User: The target is a bacterial holo-[acyl-carrier-protein] synthase from the Terrabacteria group.

Target sequence: MRREAFLESAIDCKSIAYNTAVLETGVDIVEIQRVAELAQRYGERFGQRVFGPEEWQTFRGRPHSLAARFAAKEAVIKALGSPNMALHEIRVVRVPGARPEVELVGRAHQRAEELGVRRVALSISHSHEYAVAVAVLERGPGVDRS

Starting minibinder, 77 residues: MSNKLRVDDLELLMLEVRRVFPGEEPDVDAVENPDGTVTVTVTARGKSASETVPAEEYNSSDIVQLLLRIRRKIDAQ

This is the structural model for those sequences.
């Protein structure tokens, strides 16, 4: 008796696997006081490098918000799997009452395109001392991409 | 408006160092040379390596590439 029947079942499972989305994850934790100290010492140089003009102008002077956004950017970079991008190319967009969302530009956007990223999910939490963020990227559900 | 960094701004440089040496606690030093260059030295895992670049401002991608060159030298030891 040959066992080729099991291989045919495996082929069916492989076909299903090609249509399954792939998840990429990243997490970061940061001390709020350290982000506050960098912002105070370096001012615009820190702000422009990490946040860019719009995020910086909105959240300068709000250390919990800065730390949360910093952790979120780092988590997304880890999920993208390449350090070759700037933090300000990852923007956290928050609408009151909604989950935070991510906007990617520049090299971060290019990396997401290379991976076939379809969605980025972001969750943020903090205590008095630390901010933590988790990013999950969903990469395409199948191979038929144009 | 500047989102660039001189490589001897060590505290800001550490932002990129954390990404290139994840889960490590590297030491970073930068020394400006008389010829107008800066030598950046990273020590990680008891090993050190350096790169020398012009004393200019660099964007994050250039800094990451510099640090990746240093990491490759450390890994080769």
């Amino acid at each position: 008796m040959r066992r080729e029947a099991f291989l045919e079942s495996a082929i069916d499972c492989k076909s299903i696997a090609y249509n399954t989305a792939v998840l990429e994850t990243g997490v970061d934790i940061v001390e709020i006081q350290r982000v506050a100290e960098l912002a105070q010492r370096y001012g615009e140089r820190f702000g422009q490098r990490v946040f860019g003009p719009e995020e910086w102008q909105t959240f300068r002077g709000r250390p919990h918000s800065l730390a949360a956004r910093f952790a979120a950017k780092e988590a997304v970079i880890k999920a993208l799997g390449s350090p070759n991008m700037a933090l300000h190319e990852i923007r956290v967009v928050r609408v009151p009452g909604a989950r935070p969302e991510v906007e990617l530009v520049g090299r971060a956007h290019q990396r997401a395109e290379e991976l076939g990223v379809r969605r980025v999910a972001l969750s943020i939490s903090h205590s008095h001392e630390y901010a933590v963020a988790v990013a999950v990227l969903e990469r395409g559900p199948g191979v038929d991409r144009s | 408006m500047s989102n660039k960094l001189r490589v001897d701004d060590l505290e800001l440089l550490m932002l990129e160092v954390r990404r290139v040496f994840p889960g490590e606690e590297p030491d970073v030093d930068a020394v400006e040379n008389p010829d107008g260059t800066v030598t950046v030295t990273v020590t990680a895992r008891g090993k050190s390596a350096s790169e020398t670049v012009p004393a200019e401002e660099y964007n994050s991608s250039d800094i990451v590439q510099l640090l990746l060159r240093i990491r490759r030298k450390i890994d080769a030891q």

What is the site like?

Model: It is mostly helical. The target offers a hydrophobic patch around Y42, F46 and F70, bordered by positively charged R41, R45 and R49, and a loop from P83 to A86. All structures and binding effects here are computed predictions, not laboratory measurements.

User: The starting design is the current lead, and each step makes replacements in the lead. Binder L15 rests against target F46 and F70, R18 forms salt bridges with target D28 and E74, and S61 hydrogen-bonds to target N84. Does L15Q+R18E+S61N favour binding or disfavour it?

Model: Disfavours it, in the prediction, and no reliable pose emerges. Glutamine probably suits the aromatic patch poorly, and glutamate may repel the target's acids, but the effects cannot be separated.

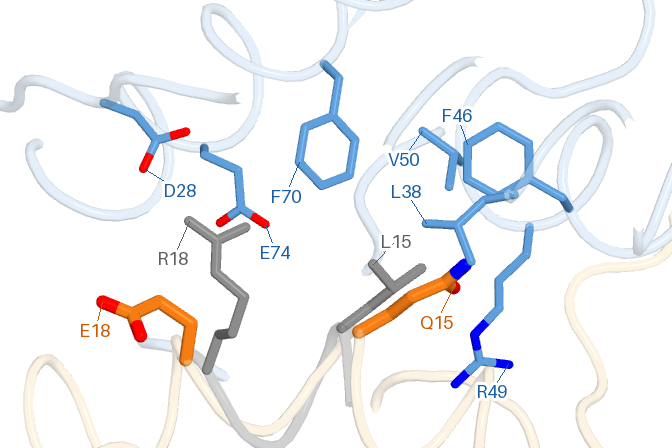
L15Q+R18E overlaid on the earlier pose near target D28, F46, F70 and E74, with old side chains gray, new ones orange and target residues blue. Only one of the repeated predictions is pictured each time, with dashes for its possible hydrogen bonds; only those that persist from model to model count as bonds in the text.

User: Binder D9 pairs with target R45, and R18 with target D28 and E74. Binder R19 touches target I77 and hydrogen-bonds to the backbone of P83 and M85. Would D9L+R18N+R19E tighten or loosen the grip?

Model: Loosen it, the model suggests, leaving the placement uncertain. Leucine cannot form a salt bridge, and glutamate cannot donate hydrogen bonds to backbone carbonyls, so either may contribute.

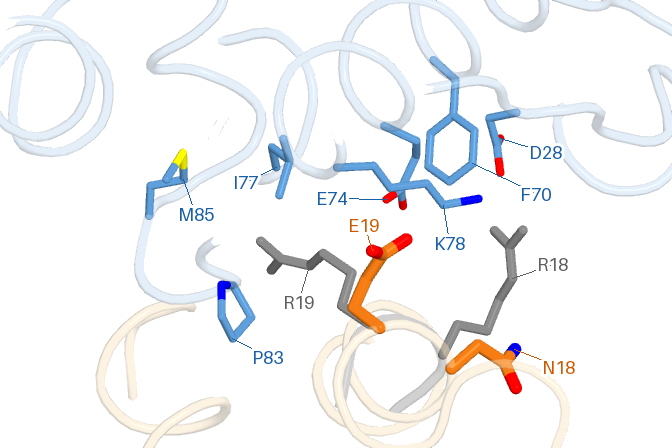
R18N+R19E on the earlier pose, near target E74, I77, P83 and M85.

User: Binder L15 meets the target's aromatic patch, R19 holds the target's loop, and I63 grazes target R49. Could you tell me whether L15W+R19D+I63E improves affinity?

Model: No, predicted affinity drops, with no dependable pose. Tryptophan may crowd the patch, while aspartate seems too short and wrongly charged for the loop backbone.

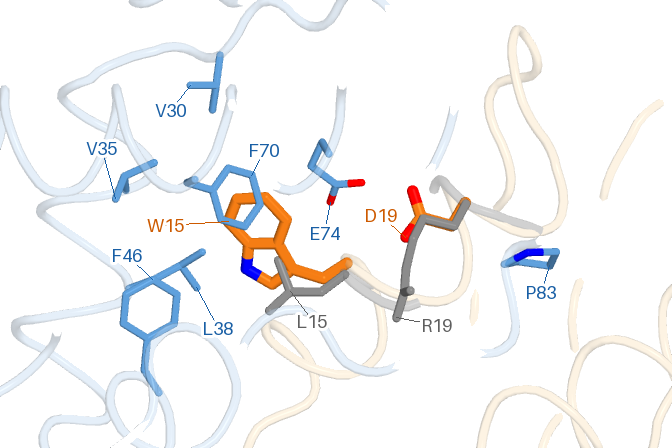
L15W+R19D on the earlier pose, near target F46, F70 and P83.

User: Binder L12 nestles against target Y42, R45 and F46, and E16 forms a salt bridge with target R49. What would you expect L12F+E16R to do to binding?

Model: Probably weaken it. The modelled arrangement is unreliable, but phenylalanine may be too bulky, and arginine would face a like charge in target R49.

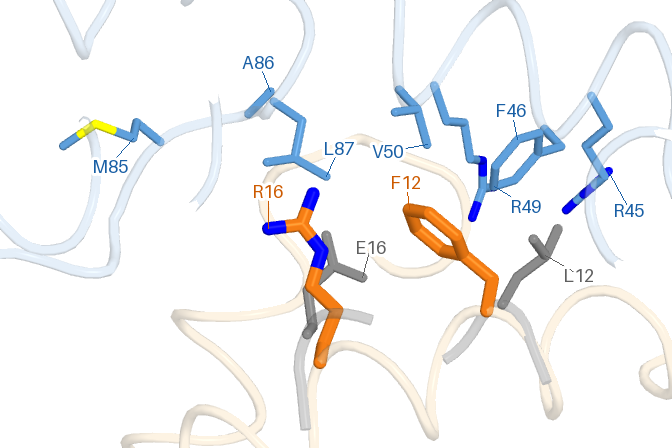
L12F+E16R near target R45, F46 and R49.

User: Binder E11 pairs with target R41 and both touches and hydrogen-bonds to target Y42. Binder V64 lies against target P83 and N84. Tell me plainly whether E11P+V64I helps or harms.

Model: Harms, by the prediction, and the binder has no settled position. Proline removes the carboxylate and may distort the first helix; isoleucine's share is unknown.

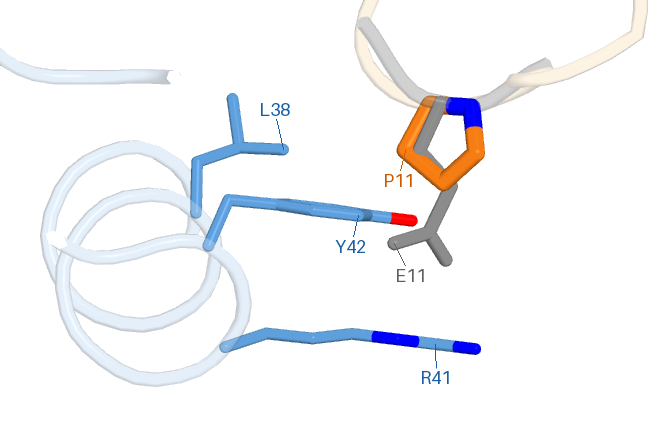
E11P near target L38, R41 and Y42.

User: In the binder's second helix, S60 touches target A86 and S61 hydrogen-bonds to target N84. Does S60A+S61N favour binding or disfavour it?

Model: Favours it in the model, and this becomes the current lead. Binder N61 hydrogen-bonds to target E89 and leans on R107, while A60 only brushes the target. Binder Q65 gains a hydrogen bond to target N84 and contact with R107, and binder L68 meets target N84. Binder N3 loses its backbone hydrogen bond to target R49, and V64 leaves target P83.

Asparagine's longer reach plausibly helps seat this helix. S61N also appears in the unsuccessful first step, so its companions seem to matter.

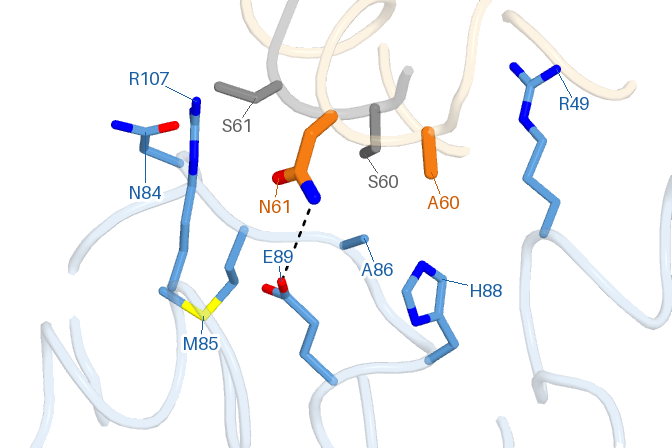
S60A+S61N near target N84, A86, E89 and R107.

User: Binder E11 engages target L38, R41 and Y42, E16 pairs with target R49, and L68 touches target N84. Would E11Y+E16P+L68M tighten or loosen the grip?

Model: Loosen it greatly, with no trustworthy pose predicted. Likely causes are the loss of acids facing the target's arginines and a proline within the helix.

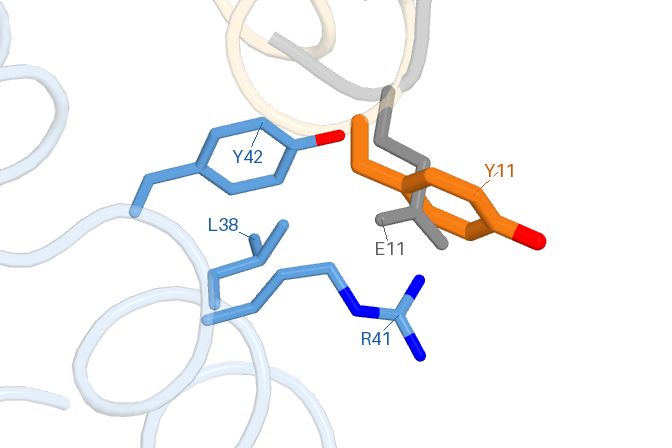
E11Y on the earlier pose, near target L38, R41 and Y42.

User: Binder L13 grazes target R49, R18 now sits near the like charge of target R34, and R19 contacts target I77, P83 and M85. Does L13F+R18A+R19M improve affinity?

Model: No, computed affinity falls sharply, and the docking is uncertain. Methionine preserves much of R19's greasy stem but cannot donate its hydrogen bonds, which may be part of the cost.

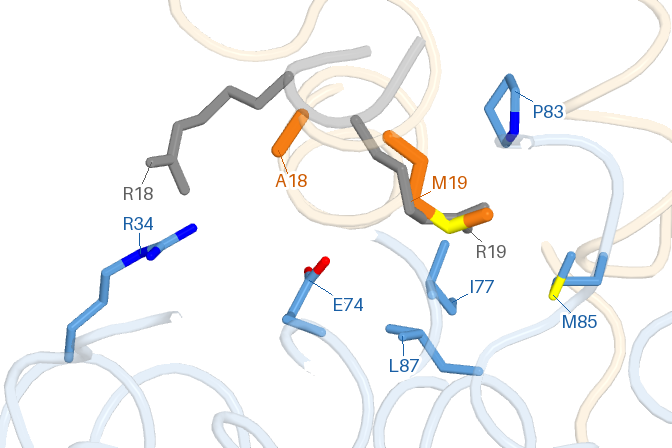
R18A+R19M on the earlier pose, near target R34, I77, P83 and M85.

User: Binder R19 holds the target's loop, A60 skims target R49, A86 and H88, and L68 meets target N84. What would you expect from R19L+A60V+L68F?

Model: Probably much weaker binding. No clear pose is predicted. Leucine's side chain cannot hydrogen-bond to the loop, and the larger residues may unsettle the second helix's fit.

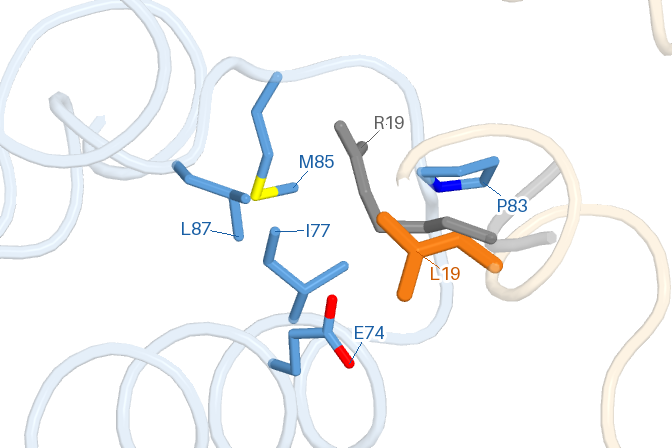
R19L near target I77, P83 and M85.

User: Binder E11 pairs with target R41, L13 just reaches target R49, and R71 has no consistent target contact. Plainly, does E11Q+L13M+R71I help or harm?

Model: It harms predicted binding badly, leaving no credible pose. Glutamine keeps glutamate's shape without its charge, so the salt bridge is a suspect, though the other replacements could affect the fold.

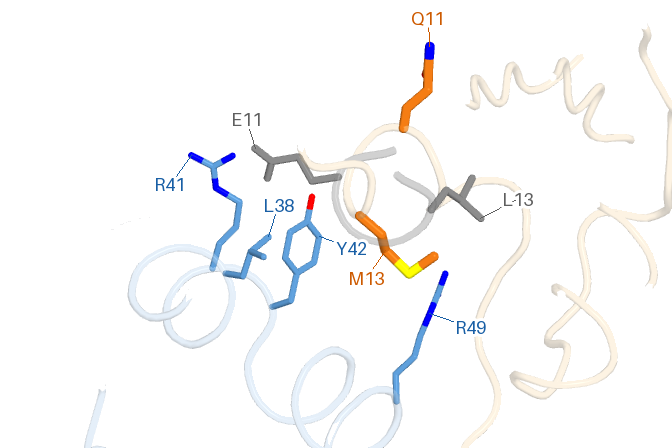
E11Q+L13M on the earlier pose, near target R41, Y42 and R49.

User: Binder D8 has no lasting target contact, E11 sits by target R41 and Y42, and N61 engages target E89 and R107. Does D8N+E11R+N61L favour binding or disfavour it?

Model: Strongly disfavours it in the model, which cannot place the binder reliably. Arginine probably repels target R41, and leucine cannot keep the hydrogen bond to target E89.

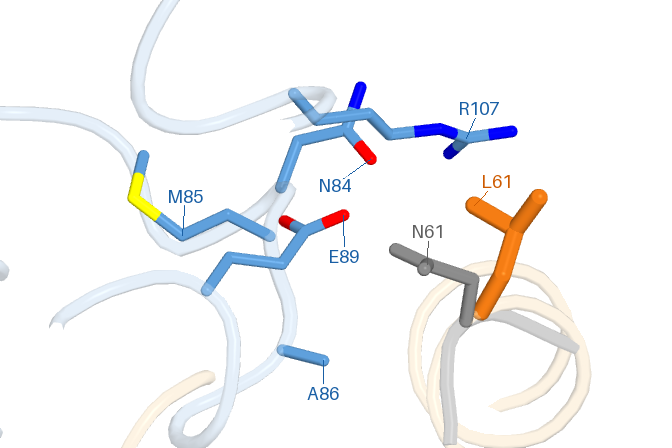
N61L on the earlier pose, near target E89 and R107.

User: Binder E11 pairs with target R41, R19 bonds to the backbone of target M85, and V64 touches target N84. Would E11M+R19F+V64F tighten or loosen the grip?

Model: The prediction is a far looser grip, without a definite pose. Hydrophobic bulk seems a poor substitute for charge pairing and hydrogen bonding here.

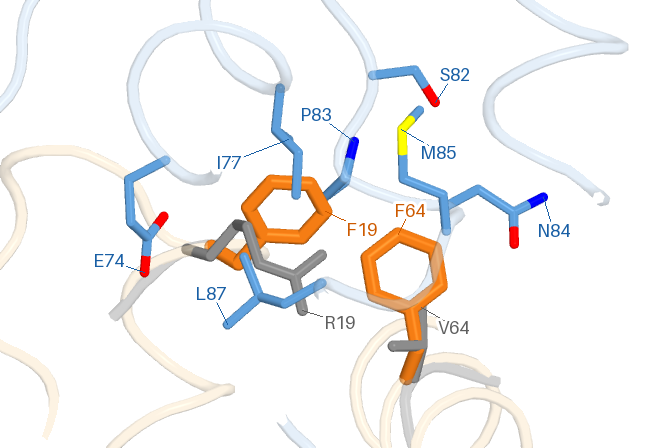
R19F+V64F on the earlier pose, near target I77, P83, N84 and M85.

User: Binder R18 lies near target R34, R19 holds the target's loop, and V20 brushes target P83. Could you tell me whether R18H+R19K+V20I improves affinity?

Model: No, predicted affinity drops steeply, and the placement is doubtful. These replacements are fairly conservative, and the contacts do not explain so large a loss.

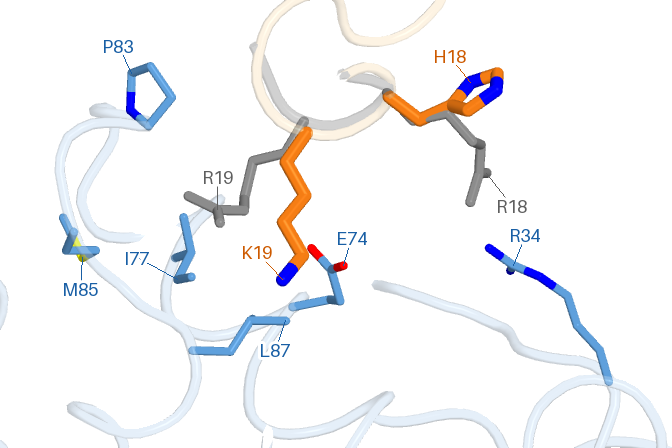
R18H+R19K on the earlier pose, near target R34, I77, P83 and M85.

User: Binder N3, L10 and E57 make no consistent target contact in the current lead. What would you expect N3F+L10K+E57G to do, if anything?

Model: Probably strengthen binding, the model says, so this becomes the current lead. Binder F3 lies against target R49, and N61 adds a hydrogen bond to the backbone of target A86. Aromatic rings pack well against arginine, which may explain the gain, although binder K10 and G57, still without steady contacts, could act indirectly.

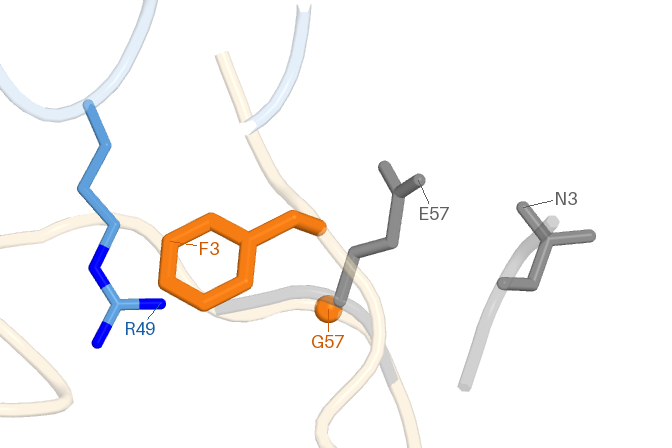
N3F+E57G with target R49, the old binder overlaid on the new pose.

User: Binder E11 engages target R41 and Y42. Binder L12 sits against target Y42, R45 and F46, with a backbone hydrogen bond to R49. Tell me plainly whether E11Q+L12Y helps or harms.

Model: Harms severely, in a prediction that yields no convincing pose. Losing the charge may hurt, as may forcing a larger, hydroxyl-bearing ring into leucine's space.

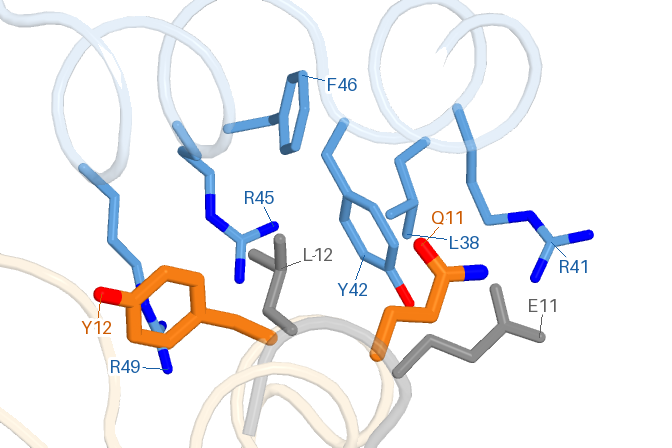
E11Q+L12Y on the earlier pose, near target R41, Y42, R45 and F46.

User: Binder M1 touches target Q48 and H88, E11 pairs with target R41, and R19 bonds to the target's loop backbone. Does M1Y+E11K+R19S favour binding or disfavour it?

Model: Heavily disfavours it, as computed, with the pose unresolved. Lysine would bring positive charge to target R41, and serine is probably too short to reach the loop.

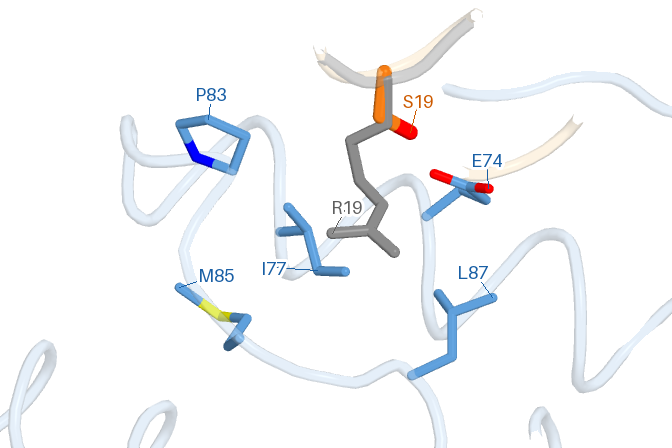
R19S on the earlier pose, near target I77, P83 and M85.

User: Binder S2 and P22 are in loops and A30 is in a strand, none in steady contact with the target. Would S2K+P22A+A30I tighten or loosen the grip?

Model: Tighten it, by the prediction, making this the current lead. The new residues also lack steady contacts. Binder D9 now rests against target Y42, while L12 loses its backbone hydrogen bond to target R49. The contacts offer little explanation; isoleucine's preference for strands might support the fold.

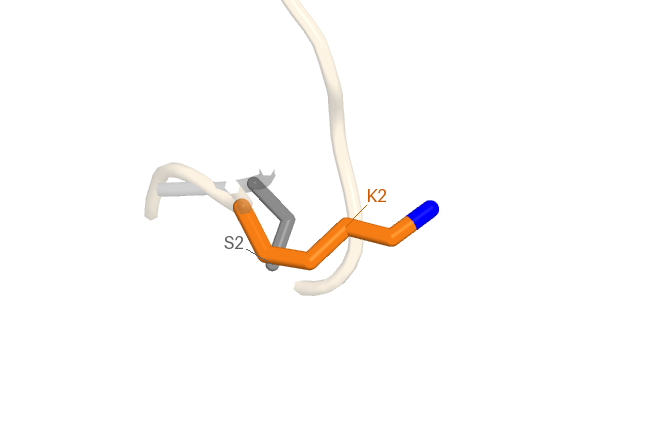
S2K, with no target residue close enough to be drawn.

User: Binder M1 touches target Q48, L12 fits against target Y42, R45, F46 and R49, and L13 skims target R49. Does M1L+L12E+L13V improve affinity?

Model: No, predicted affinity drops a long way. Binder L1 and V13 keep their predecessors' contacts, while E12 forms salt bridges with target R45 and R49 but loses F46. Binder L15 gains target L38, and D9 leaves target Y42. The salt bridges apparently cannot repay the cost of putting a charge into a hydrophobic spot.

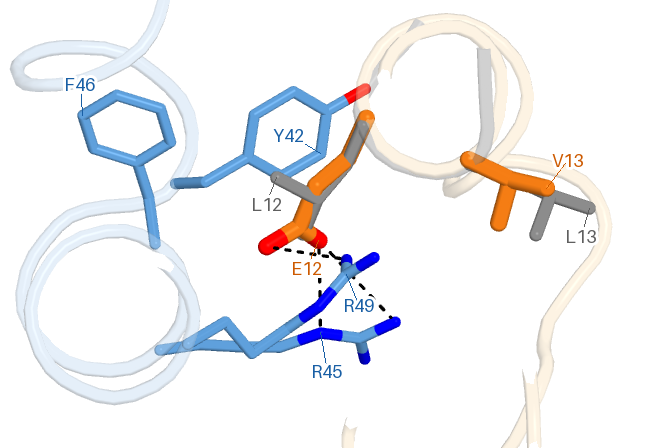
L12E+L13V near target Y42, R45, F46 and R49.

User: Binder D8 now makes backbone hydrogen bonds to target R41 and Y42, R18 is near target R34, and R19 contacts target I77, P83 and M85. What would you expect from D8S+R18Y+R19K?

Model: Probably nothing much: predicted binding is about the same, and the current lead stays. Binder K19 preserves arginine's packing and its hydrogen bonds to the loop, S8 keeps only the bond to target Y42, and Y18 has no stable contact. Binder D9 and Q65 lose packing on target Y42 and R107 respectively, while binder R6 moves away from the like charge of target R45.

Lysine therefore seems workable at position 19, so R19K alone is unlikely to explain the loss with R18H+R19K+V20I.

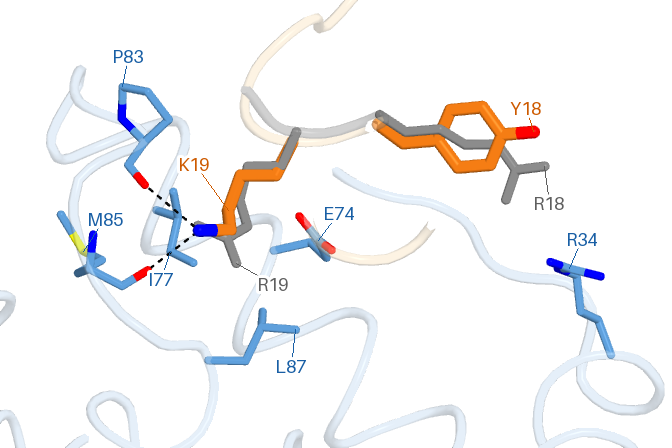
R18Y+R19K near target R34, I77, P83 and M85.

User: Which design comes out best overall?

Model: The one carrying S2K+N3F+L10K+P22A+A30I+E57G+S60A+N61 in place of S61. It is predicted to bind far better than the start, with a confidently modelled interface.

Its sequence: MKFKLRVDDKELLMLEVRRVFAGEEPDVDIVENPDGTVTVTVTARGKSASETVPAEGYNANDIVQLLLRIRRKIDAQ

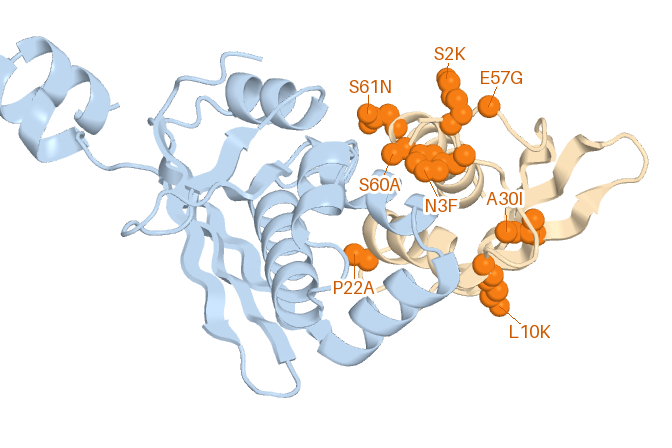
The whole final complex, with the target pale blue, the binder pale orange and side chains that differ from the start as orange spheres.

User: What does this target want from a binder?

Model: The predictions favour a first helix with leucine-sized hydrophobic residues at binder positions 12 and 15, covering target Y42, F46 and F70. Around them, they favour acids at binder positions 9, 11 and 16, facing the target's arginine-rich border. Binder position 19 appears to need a long, positive hydrogen-bond donor, arginine or lysine, to reach the backbone of target P83 and M85. Position 18 can apparently do without arginine.

The predicted gains leave that core intact. They include an aromatic residue at binder position 3 against target R49, and asparagine at 61 toward target E89 and R107, with a small neighbour at 60 and binder V64, Q65 and L68 around target N84.

The predictions argue against charge or large rings at binder position 12, polar or bulky residues at 15, prolines in the first helix, removing its acids, and short, acidic or hydrophobic residues at 19. Because every step combines replacements, each of these preferences remains an inference.